The target was a DUF523 domain-containing protein from Bacillota.

Target sequence: MRKPKILISSCLLGLPARYNGAQEVHPFVEALEEKYELIAVCPEMLGGLAVPRPPAEIVGKRVIDKEGRDVTYEYEEGAQRVLDIAKGLSIKLAVFQERSPSCGHGWIHDGTFTDGMVEGDGICAKLLLENGIRIVGDSRIEELL

Starting minibinder sequence: MSRIERILDSILQMLKQMAESSVFSDEQILKFAEKQVKALDLTDDEAEEFIKQLDEILEERRQQ

In silico complex, binder last:
Amino acid sequence: MRKPKILISSCLLGLPARYNGAQEVHPFVEALEEKYELIAVCPEMLGGLAVPRPPAEIVGKRVIDKEGRDVTYEYEEGAQRVLDIAKGLSIKLAVFQERSPSCGHGWIHDGTFTDGMVEGDGICAKLLLENGIRIVGDSRIEELL
Amino acid sequence: MSRIERILDSILQMLKQMAESSVFSDEQILKFAEKQVKALDLTDDEAEEFIKQLDEILEERRQQ
Repeated sequence: MRKPKILISSCLLGLPARYNGAQEVHPFVEALEEKYELIAVCPEMLGGLAVPRPPAEIVGKRVIDKEGRDVTYEYEEGAQRVLDIAKGLSIKLAVFQERSPSCGHGWIHDGTFTDGMVEGDGICAKLLLENGIRIVGDSRIEELL
Repeated sequence: MSRIERILDSILQMLKQMAESSVFSDEQILKFAEKQVKALDLTDDEAEEFIKQLDEILEERRQQ
């Protein structure tokens, strides 16, 4: 029987560090791969943002990076591409990195570029939720096992 | 453009961003690409086109 497909934030896979040598893969991610086919997405890369890049936070209706650049368009474009992937593959579940201005669900940074948090959803997370896709944060992966 | 072609285009966009970055090796990019397309159950024609475009991305990287 084929495993169902789910989305996962690419940062949770540790792909660069894993392929550079003896980096450990998180035990929950390995268990998750036994149950699901993981489709890795990075909304920021899909929207054309560099790796590495300055941290960003949601400020009002915009996404502003720590250098003061407005990167809202890139975040929105990336989110749409993630949604297109999910719809194209009939994916109903995403495992997303918490607190991220793109992938965060429930709590995100408050736009002050401090450790402050506010209730809300990142740009991509909000779009997926509006389209009926469930989001599980990376601290709760064990619930899917 | 078909549904699968749009998905592959998005995966190629991620691979392009990875290839433009100094933090990823060619091996890491290829391994990421392999894992992603394996999950998609591509036809032979779709896989051939994807590999062609991936090769172009890596060739462009070597020229930078």

Every structure and every effect on binding described here came from computation, not from experiment.

## Candidate 1: F24W and F32Y

The starting design was the first parent sequence, the best design so far. Its Phe24 lay against target Pro16 and Val51, and its Phe32 against target Leu15 and Ala40. The F24W/F32Y variant was predicted to bind far less strongly. Trp24 added target Met45 to its contacts, and Tyr32 hydrogen-bonded to the target's Ala40 backbone. Perhaps these nonpolar sites had little room for extra bulk or a hydroxyl.

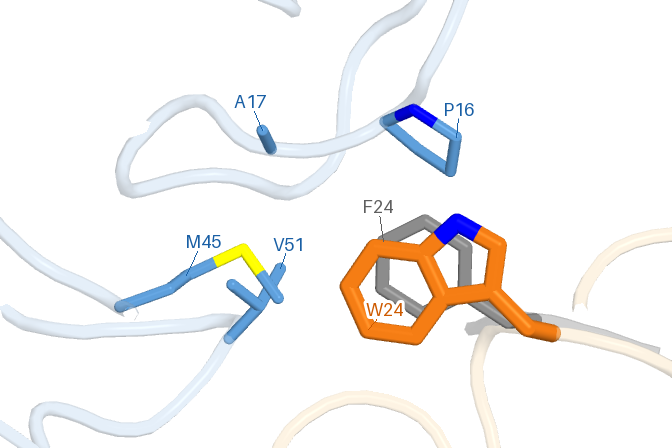
F24W is shown with the old side chain in gray, the new one in orange, and target Pro16, Ala17, Met45 and Val51 in blue. These views use one predicted model apiece and draw its polar contacts as dashes; a bond that most other predictions lack is treated as absent in the text.

## Candidate 2: K31H and A39R

Binder Lys31, in helix 2, had no lasting target contact, while loop residue Ala39 grazed target Lys5, Glu37 and Ile39. Against the parent sequence, K31H/A39R came out worse in predicted binding. His31 stayed unengaged, and Arg39 rested on target Glu37 and Ile39. The added contact did not explain the loss.

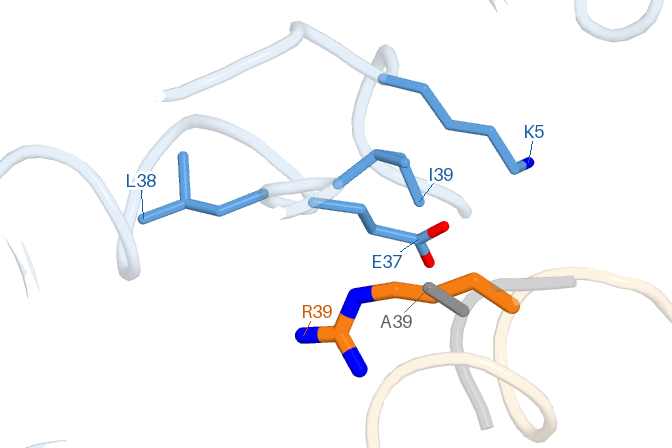
A39R is shown with target Lys5, Glu37, Leu38 and Ile39.

## Candidate 3: K31W and L40Y

K31W replaced the same unengaged lysine, and L40Y a loop leucine that contacted target Leu89. Modelled engagement of the target waned sharply. Trp31 reached target Leu15, and Tyr40 still met Leu89. The larger rings may have fitted poorly despite making contact.

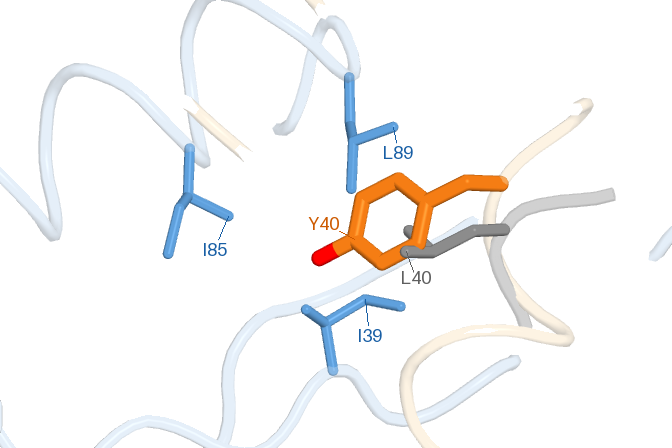
L40Y is shown with target Ile39, Ile85 and Leu89.

## Candidate 4: I4M and V23M

Binder Ile4, in helix 1, made no consistent contact, and loop residue Val23 only brushed target Pro16, Val51 and Pro52. Following I4M/V23M, the target was expected to be bound better, and this became the parent sequence. Met23 settled against target Val51 and Pro52, while Met4 just reached target Leu89. Methionine's longer, flexible side chain plausibly bridged gaps to these nonpolar surfaces.

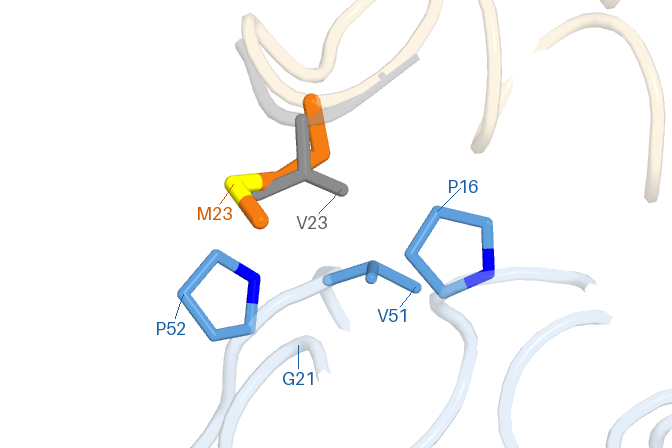
V23M is shown with target Pro16, Gly21, Val51 and Pro52.

## Candidate 5: M4T and K35I

Binder Met4 lightly touched target Leu89, and Lys35, in helix 2, formed a salt bridge with target Glu33. Carrying M4T/K35I, the binder was predicted to be much weaker than the parent sequence. Thr4 lost touch with the target, and Ile35 merely skimmed target Tyr19 and Leu38. Losing the charge pair was one likely cost.

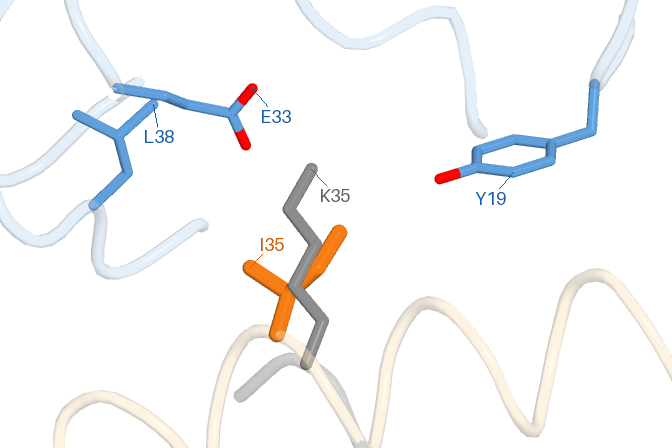
K35I is shown with target Tyr19, Glu33 and Leu38.

## Candidate 6: Q28F and K35R

Binder Gln28, in helix 2, had no regular partner, whereas Lys35 paired with target Glu33. Applied to the parent sequence, Q28F/K35R disfavored predicted binding. Arg35 kept the salt bridge, and Phe28 met target Gly14. Binder Gln13 gained hydrogen bonds, but binder Phe32 lost target Leu15 and binder Asp9 lost its salt bridge to target Arg81. The new ring may have disturbed the surrounding fit.

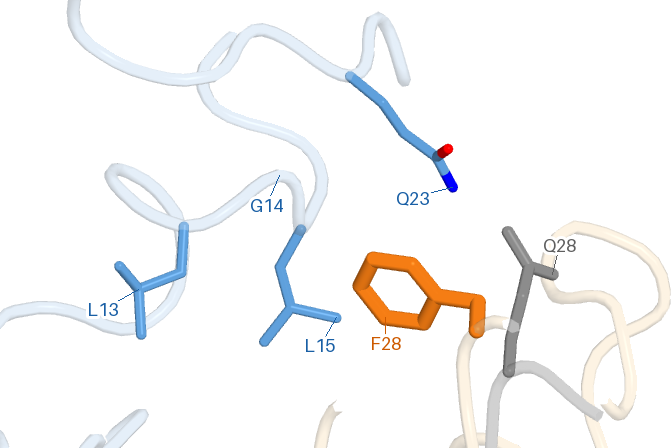
Q28F is shown with target Leu13, Gly14, Leu15 and Gln23.

## Candidate 7: Q13E and F24R

Binder Gln13, in helix 1, leaned on target Leu46, and Phe24 covered target Pro16 and Val51. The Q13E/F24R variant was computed to bind far less strongly. Glu13 scarcely reached target Arg81, Arg24 moved to target Leu15, and the Asp9 salt bridge disappeared. Both mutations put charge where the target offered hydrocarbon, a probable mismatch.

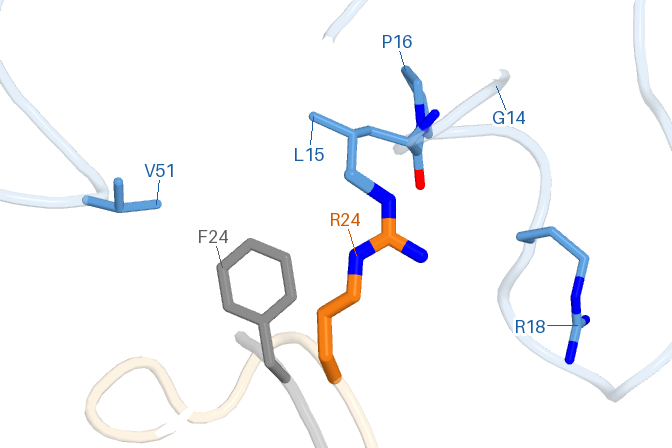
F24R is shown with target Gly14, Leu15, Pro16, Arg18 and Val51.

## Candidate 8: Q17E and K38Y

Binder Gln17, in helix 1, lay against target Met45 and Gly48, while Lys38 had no stable contact. Relative to the parent sequence, predicted binding of Q17E/K38Y was far worse. Glu17 kept the same neighbors, Tyr38 found none, and binder Ser10 lost its hydrogen bond to target Arg81. Stripping water from a carboxylate with no positive partner may have been costly.

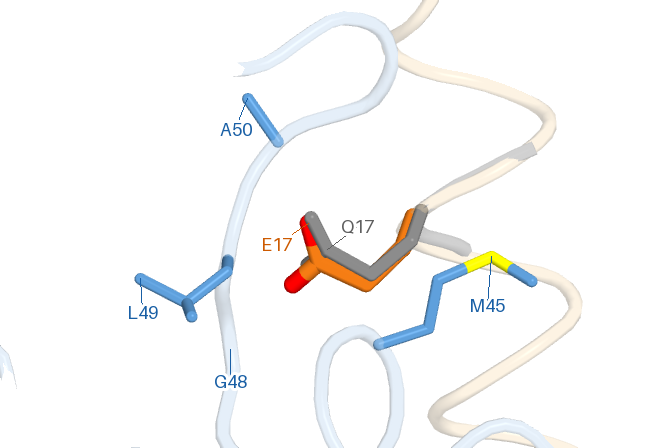
Q17E is shown with target Met45, Gly48, Leu49 and Ala50.

## Candidate 9: A39V and L40K

Binder Ala39 grazed target Arg2, Lys5 and the strand from Glu37 to Ile39, and Leu40 contacted target Leu89. With A39V/L40K, predicted engagement fell steeply. Val39 held no contact, and Lys40 sat near target Arg2. Trading a hydrophobic contact for repulsion between like charges probably contributed.

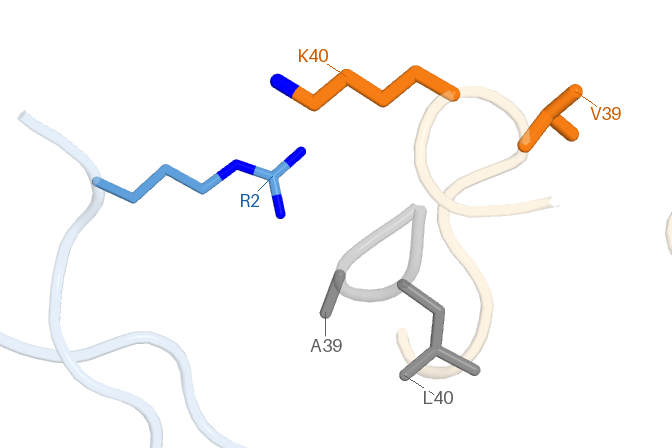
L40K and A39V are shown with target Arg2, the old binder laid onto the new pose.

## Candidate 10: Q17N, Q28E and L40Y

Binder Gln17 touched target Met45 and Gly48, Gln28 had no fixed partner, and Leu40 touched target Leu89. After Q17N/Q28E/L40Y, the target was expected to be bound far worse than by the parent sequence. The variant could not be placed reliably, so contacts offered no explanation. L40Y had also appeared in candidate 3, making it a suspect.

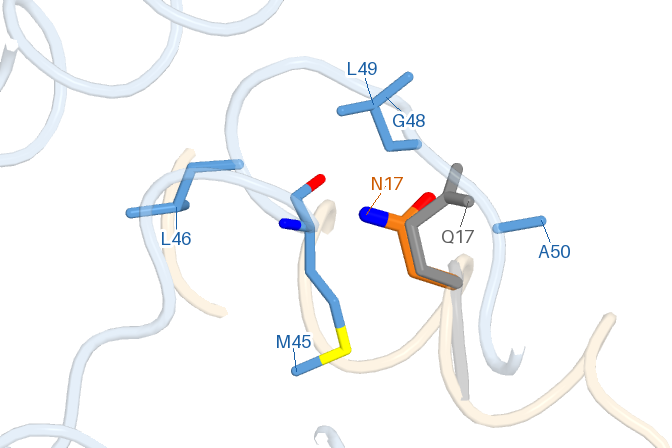
Q17N is shown with target Met45, Leu46, Gly48, Leu49 and Ala50, the variant laid onto the earlier design's pose.

## Candidate 11: F32A and Q36K

In helix 2, binder Phe32 covered target Leu15 and Ala40, and Gln36 hydrogen-bonded to that alanine's backbone. With F32A/Q36K, the binder was modelled as much weaker than the parent sequence. Its position on the target was again uncertain. Removing a ring and an amide together may have undone this helix's anchorage.

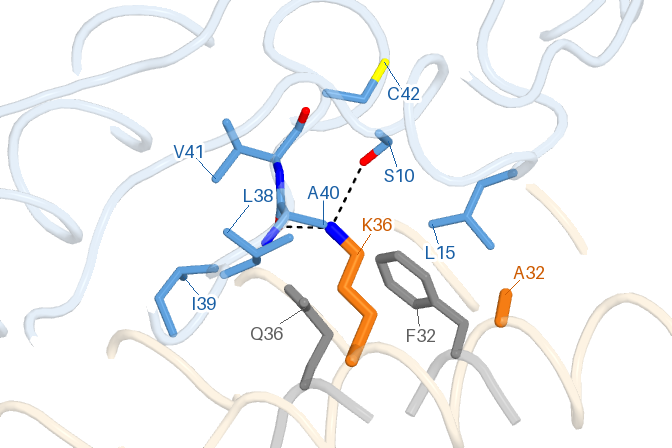
Q36K and F32A are shown with target Ser10, Leu15 and Leu38 through Cys42.

## Candidate 12: S10L, M14E and M18Q

Along helix 1, binder Ser10 hydrogen-bonded to target Arg81 and touched Ile85. Binder Met14 contacted target Val41, Cys42 and Leu46, and Met18 brushed target Leu15 and Met45. Together, S10L/M14E/M18Q favored predicted binding and gave the new parent sequence.

Leu10 lay against target Arg81 and Ile85, and Gln18 against target Met45. Glu14 kept the methionine's contacts and added hydrogen bonds to target Ser10 and the Cys42 backbone, which may have repaid the cost of burying its charge. Binder Arg6 gained a salt bridge to target Asp84, while Asp9 lost its own. No mutation could be credited alone.

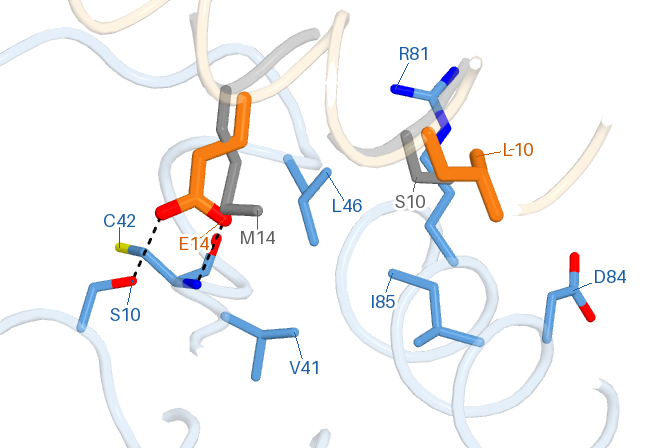
M14E and S10L are shown with target Ser10, Val41, Cys42, Leu46, Arg81, Asp84 and Ile85.

## Candidate 13: Q13I and A39Y

Binder Gln13 now hydrogen-bonded to target Arg81, and Ala39 lightly touched target Lys5 and Glu37 through Ile39. The Q13I/A39Y variant was predicted to bind more strongly and became the parent sequence. Ile13 nestled against target Leu46 and Arg81. Tyr39 rested on target Glu37, with its backbone hydrogen-bonded to target Arg2 and Lys5. Isoleucine plausibly suited the leucine and the hydrocarbon stem of the arginine.

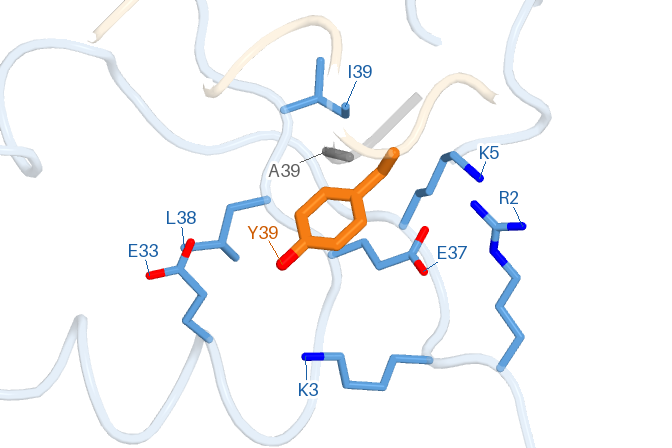
A39Y is shown with target Arg2, Lys3, Lys5, Glu33, Glu37, Leu38 and Ile39.

## Candidate 14: E14L, Q36L and L40V

Binder Glu14 hydrogen-bonded to target Ser10 and Cys42, Gln36 bonded to the target's Ala40 backbone, and Leu40 contacted target Leu89. Set against the parent sequence, E14L/Q36L/L40V was far worse in computed binding. Leu14 touched target Met45 and Leu46, and Leu36 touched Ala40, but neither side chain could hydrogen-bond. Val40 no longer reached Leu89. The target's polar groups were probably left covered but unsatisfied.

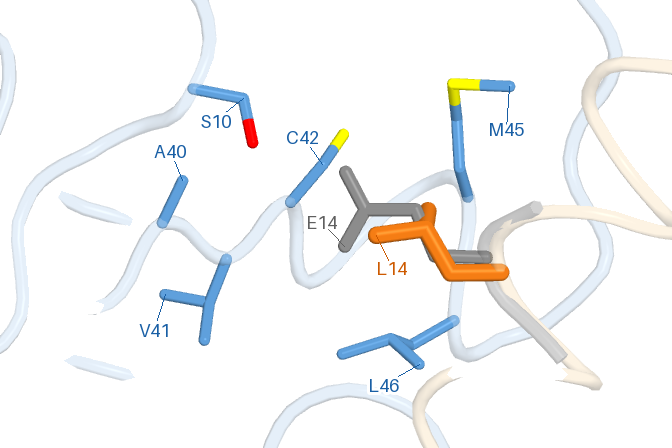
E14L is shown with target Ser10, Ala40, Val41, Cys42, Met45 and Leu46.

## Candidate 15: Q17P and L40N

Binder Gln17 by now contacted target Met45 and hydrogen-bonded to the backbone of Gly48 and Leu49, while Leu40 lay on target Leu89. Under Q17P/L40N, modelled engagement weakened greatly. The binder adopted a different pose, with Pro17 against target Ile39 and Ile85, and Asn40 at target Ala50 and Val51. Proline lacks a backbone NH and may have distorted helix 1.

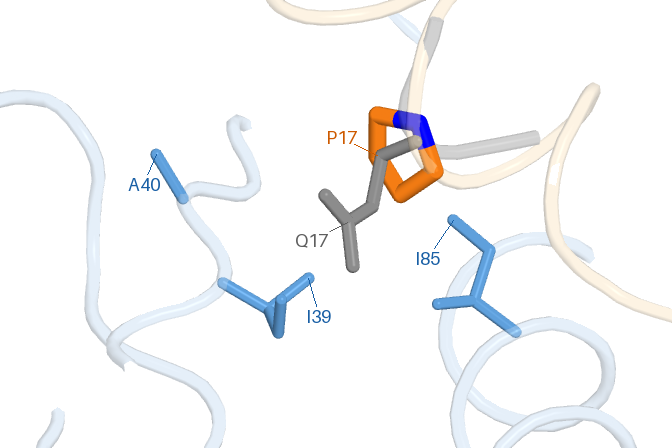
Q17P is shown with target Ile39, Ala40 and Ile85, the old binder laid onto the new pose.

## Candidate 16: R3N, E14Y and K35N

Binder Arg3 hydrogen-bonded to the target's Gly88 backbone, Glu14 bonded to target Ser10 and Cys42, and Lys35 paired with target Glu33. Following R3N/E14Y/K35N, the target was predicted to be held far more weakly. Asn3 preserved its bond, but Tyr14 kept only the one to Ser10, and Asn35 lost the salt bridge. Binder Ile13 also left target Leu46 and Arg81, suggesting that the ring crowded helix 1 away.

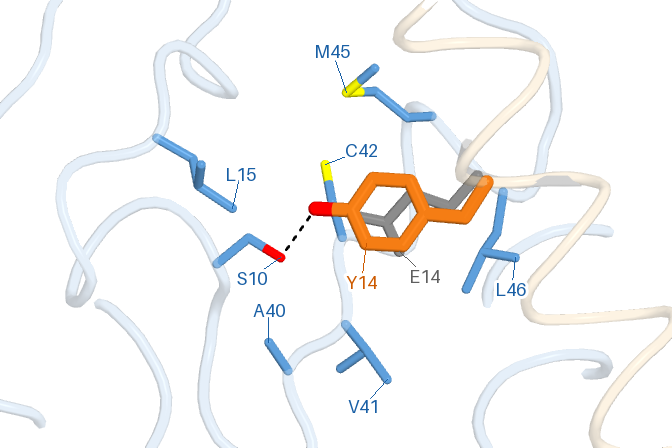
E14Y is shown with target Ser10, Leu15, Ala40, Val41, Cys42, Met45 and Leu46.

## Candidate 17: S21Y and Q36L

Binder loop residue Ser21 and helix residue Gln36 hydrogen-bonded to the target backbone at Val51 and Ala40, respectively. Carrying S21Y/Q36L, the binder was expected to be far weaker than the parent sequence. Tyr21 touched target Ala50 and Leu36 touched target Ala40, but both bonds vanished. As in candidate 14, nonpolar contact seemed a poor substitute.

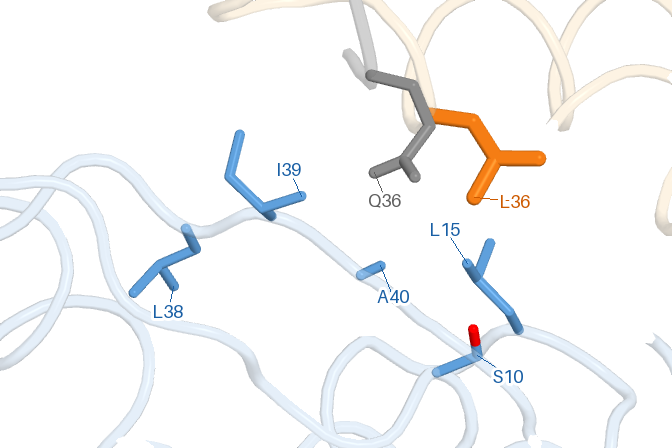
Q36L is shown with target Ser10, Leu15, Leu38, Ile39 and Ala40.

## Candidate 18: Q28M, K38A and Y39A

Binder Gln28 now hydrogen-bonded to target Gln23, Lys38 was unengaged, and Tyr39 contacted target Glu37, Arg2 and Lys5. In the prediction, Q28M/K38A/Y39A was roughly binding-neutral, and the parent sequence was retained. Met28 and Ala39 made only glancing contacts, while the Ala38 backbone bonded to target Arg2. The tyrosine thus looked dispensable, hinting that Ile13 mattered more in candidate 13, though compensation was possible.

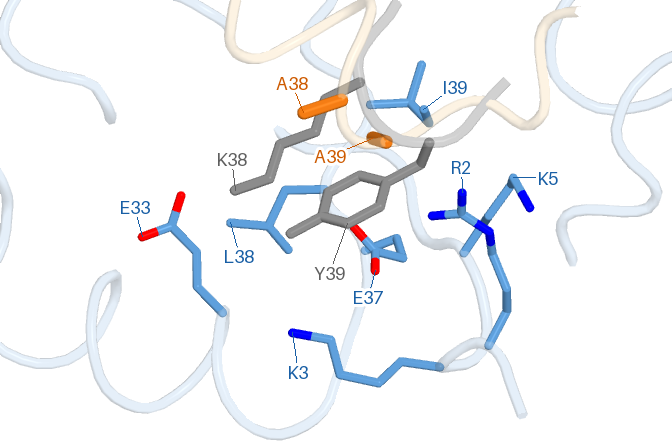
Y39A and K38A are shown with target Arg2, Lys3, Lys5, Glu33, Glu37, Leu38 and Ile39.

## Candidate 19: R6Q, Q18G and Y39R

Binder Arg6 paired with target Asp84, Gln18 contacted target Met45, and Tyr39 lay on target Glu37. The R6Q/Q18G/Y39R variant was predicted to bind far less strongly. Arg39 gained a salt bridge to target Glu33 and a bond to the Leu38 backbone, but Gln6 lost its partner and Gly18 hardly reached Met45. Those losses, and glycine's tendency to loosen helices, may have outweighed the gains.

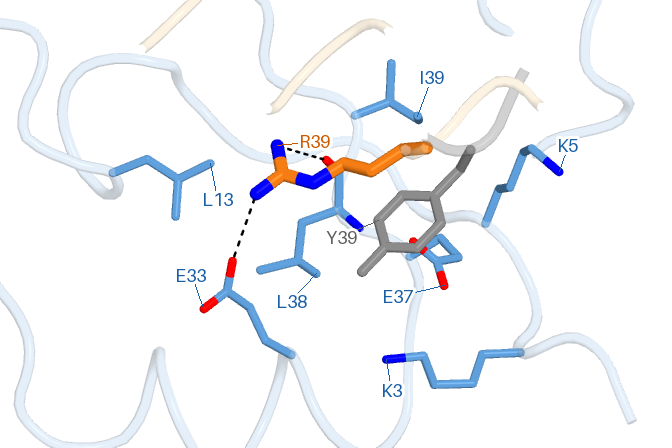
Y39R is shown with target Lys3, Lys5, Leu13, Glu33, Glu37, Leu38 and Ile39.

## The final design and what the target wants

Candidate 13 was best overall, carrying I4M, S10L, Q13I, M14E, M18Q, V23M and A39Y. It had a confidently modelled interface and far better predicted binding than the start.

Final sequence: MSRMERILDLILIELKQQAESSMFSDEQILKFAEKQVKYLDLTDDEAEEFIKQLDEILEERRQQ

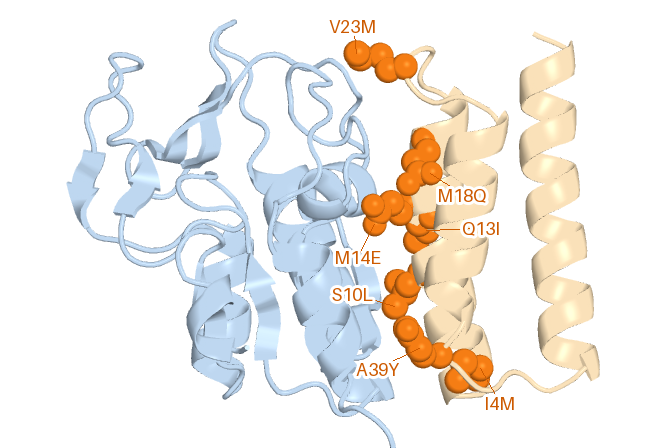
The whole final complex is shown with the target in pale blue, the binder in pale orange, and side chains that differ from the start as orange spheres.

Because mutations always came in groups, preferences at single positions remained inferences. The predictions favored aliphatic binder residues at 10 and 13 against target Leu46, Arg81 and Ile85, and leucine at 40 against target Leu89. They also favored methionine at 23 and phenylalanines at 24 and 32, over the target surface formed by Leu15, Pro16, Ala40, Val51 and Pro52.

Between these patches, the favored designs satisfied the target's backbone with polar side chains: binder Glu14 at Cys42 and the nearby Ser10, Gln17 at Gly48 and Leu49, Ser21 at Val51, and Gln36 at Ala40. Binder Arg6 and Lys35 supplied positive charges for target Asp84 and Glu33.

The predictions argued against replacing those hydrogen bonds with hydrophobic bulk, enlarging the side chains at 24, 32 or 40, placing unpaired charge on nonpolar patches or positive charge at 40 beside target Arg2, and putting proline or glycine within helix 1.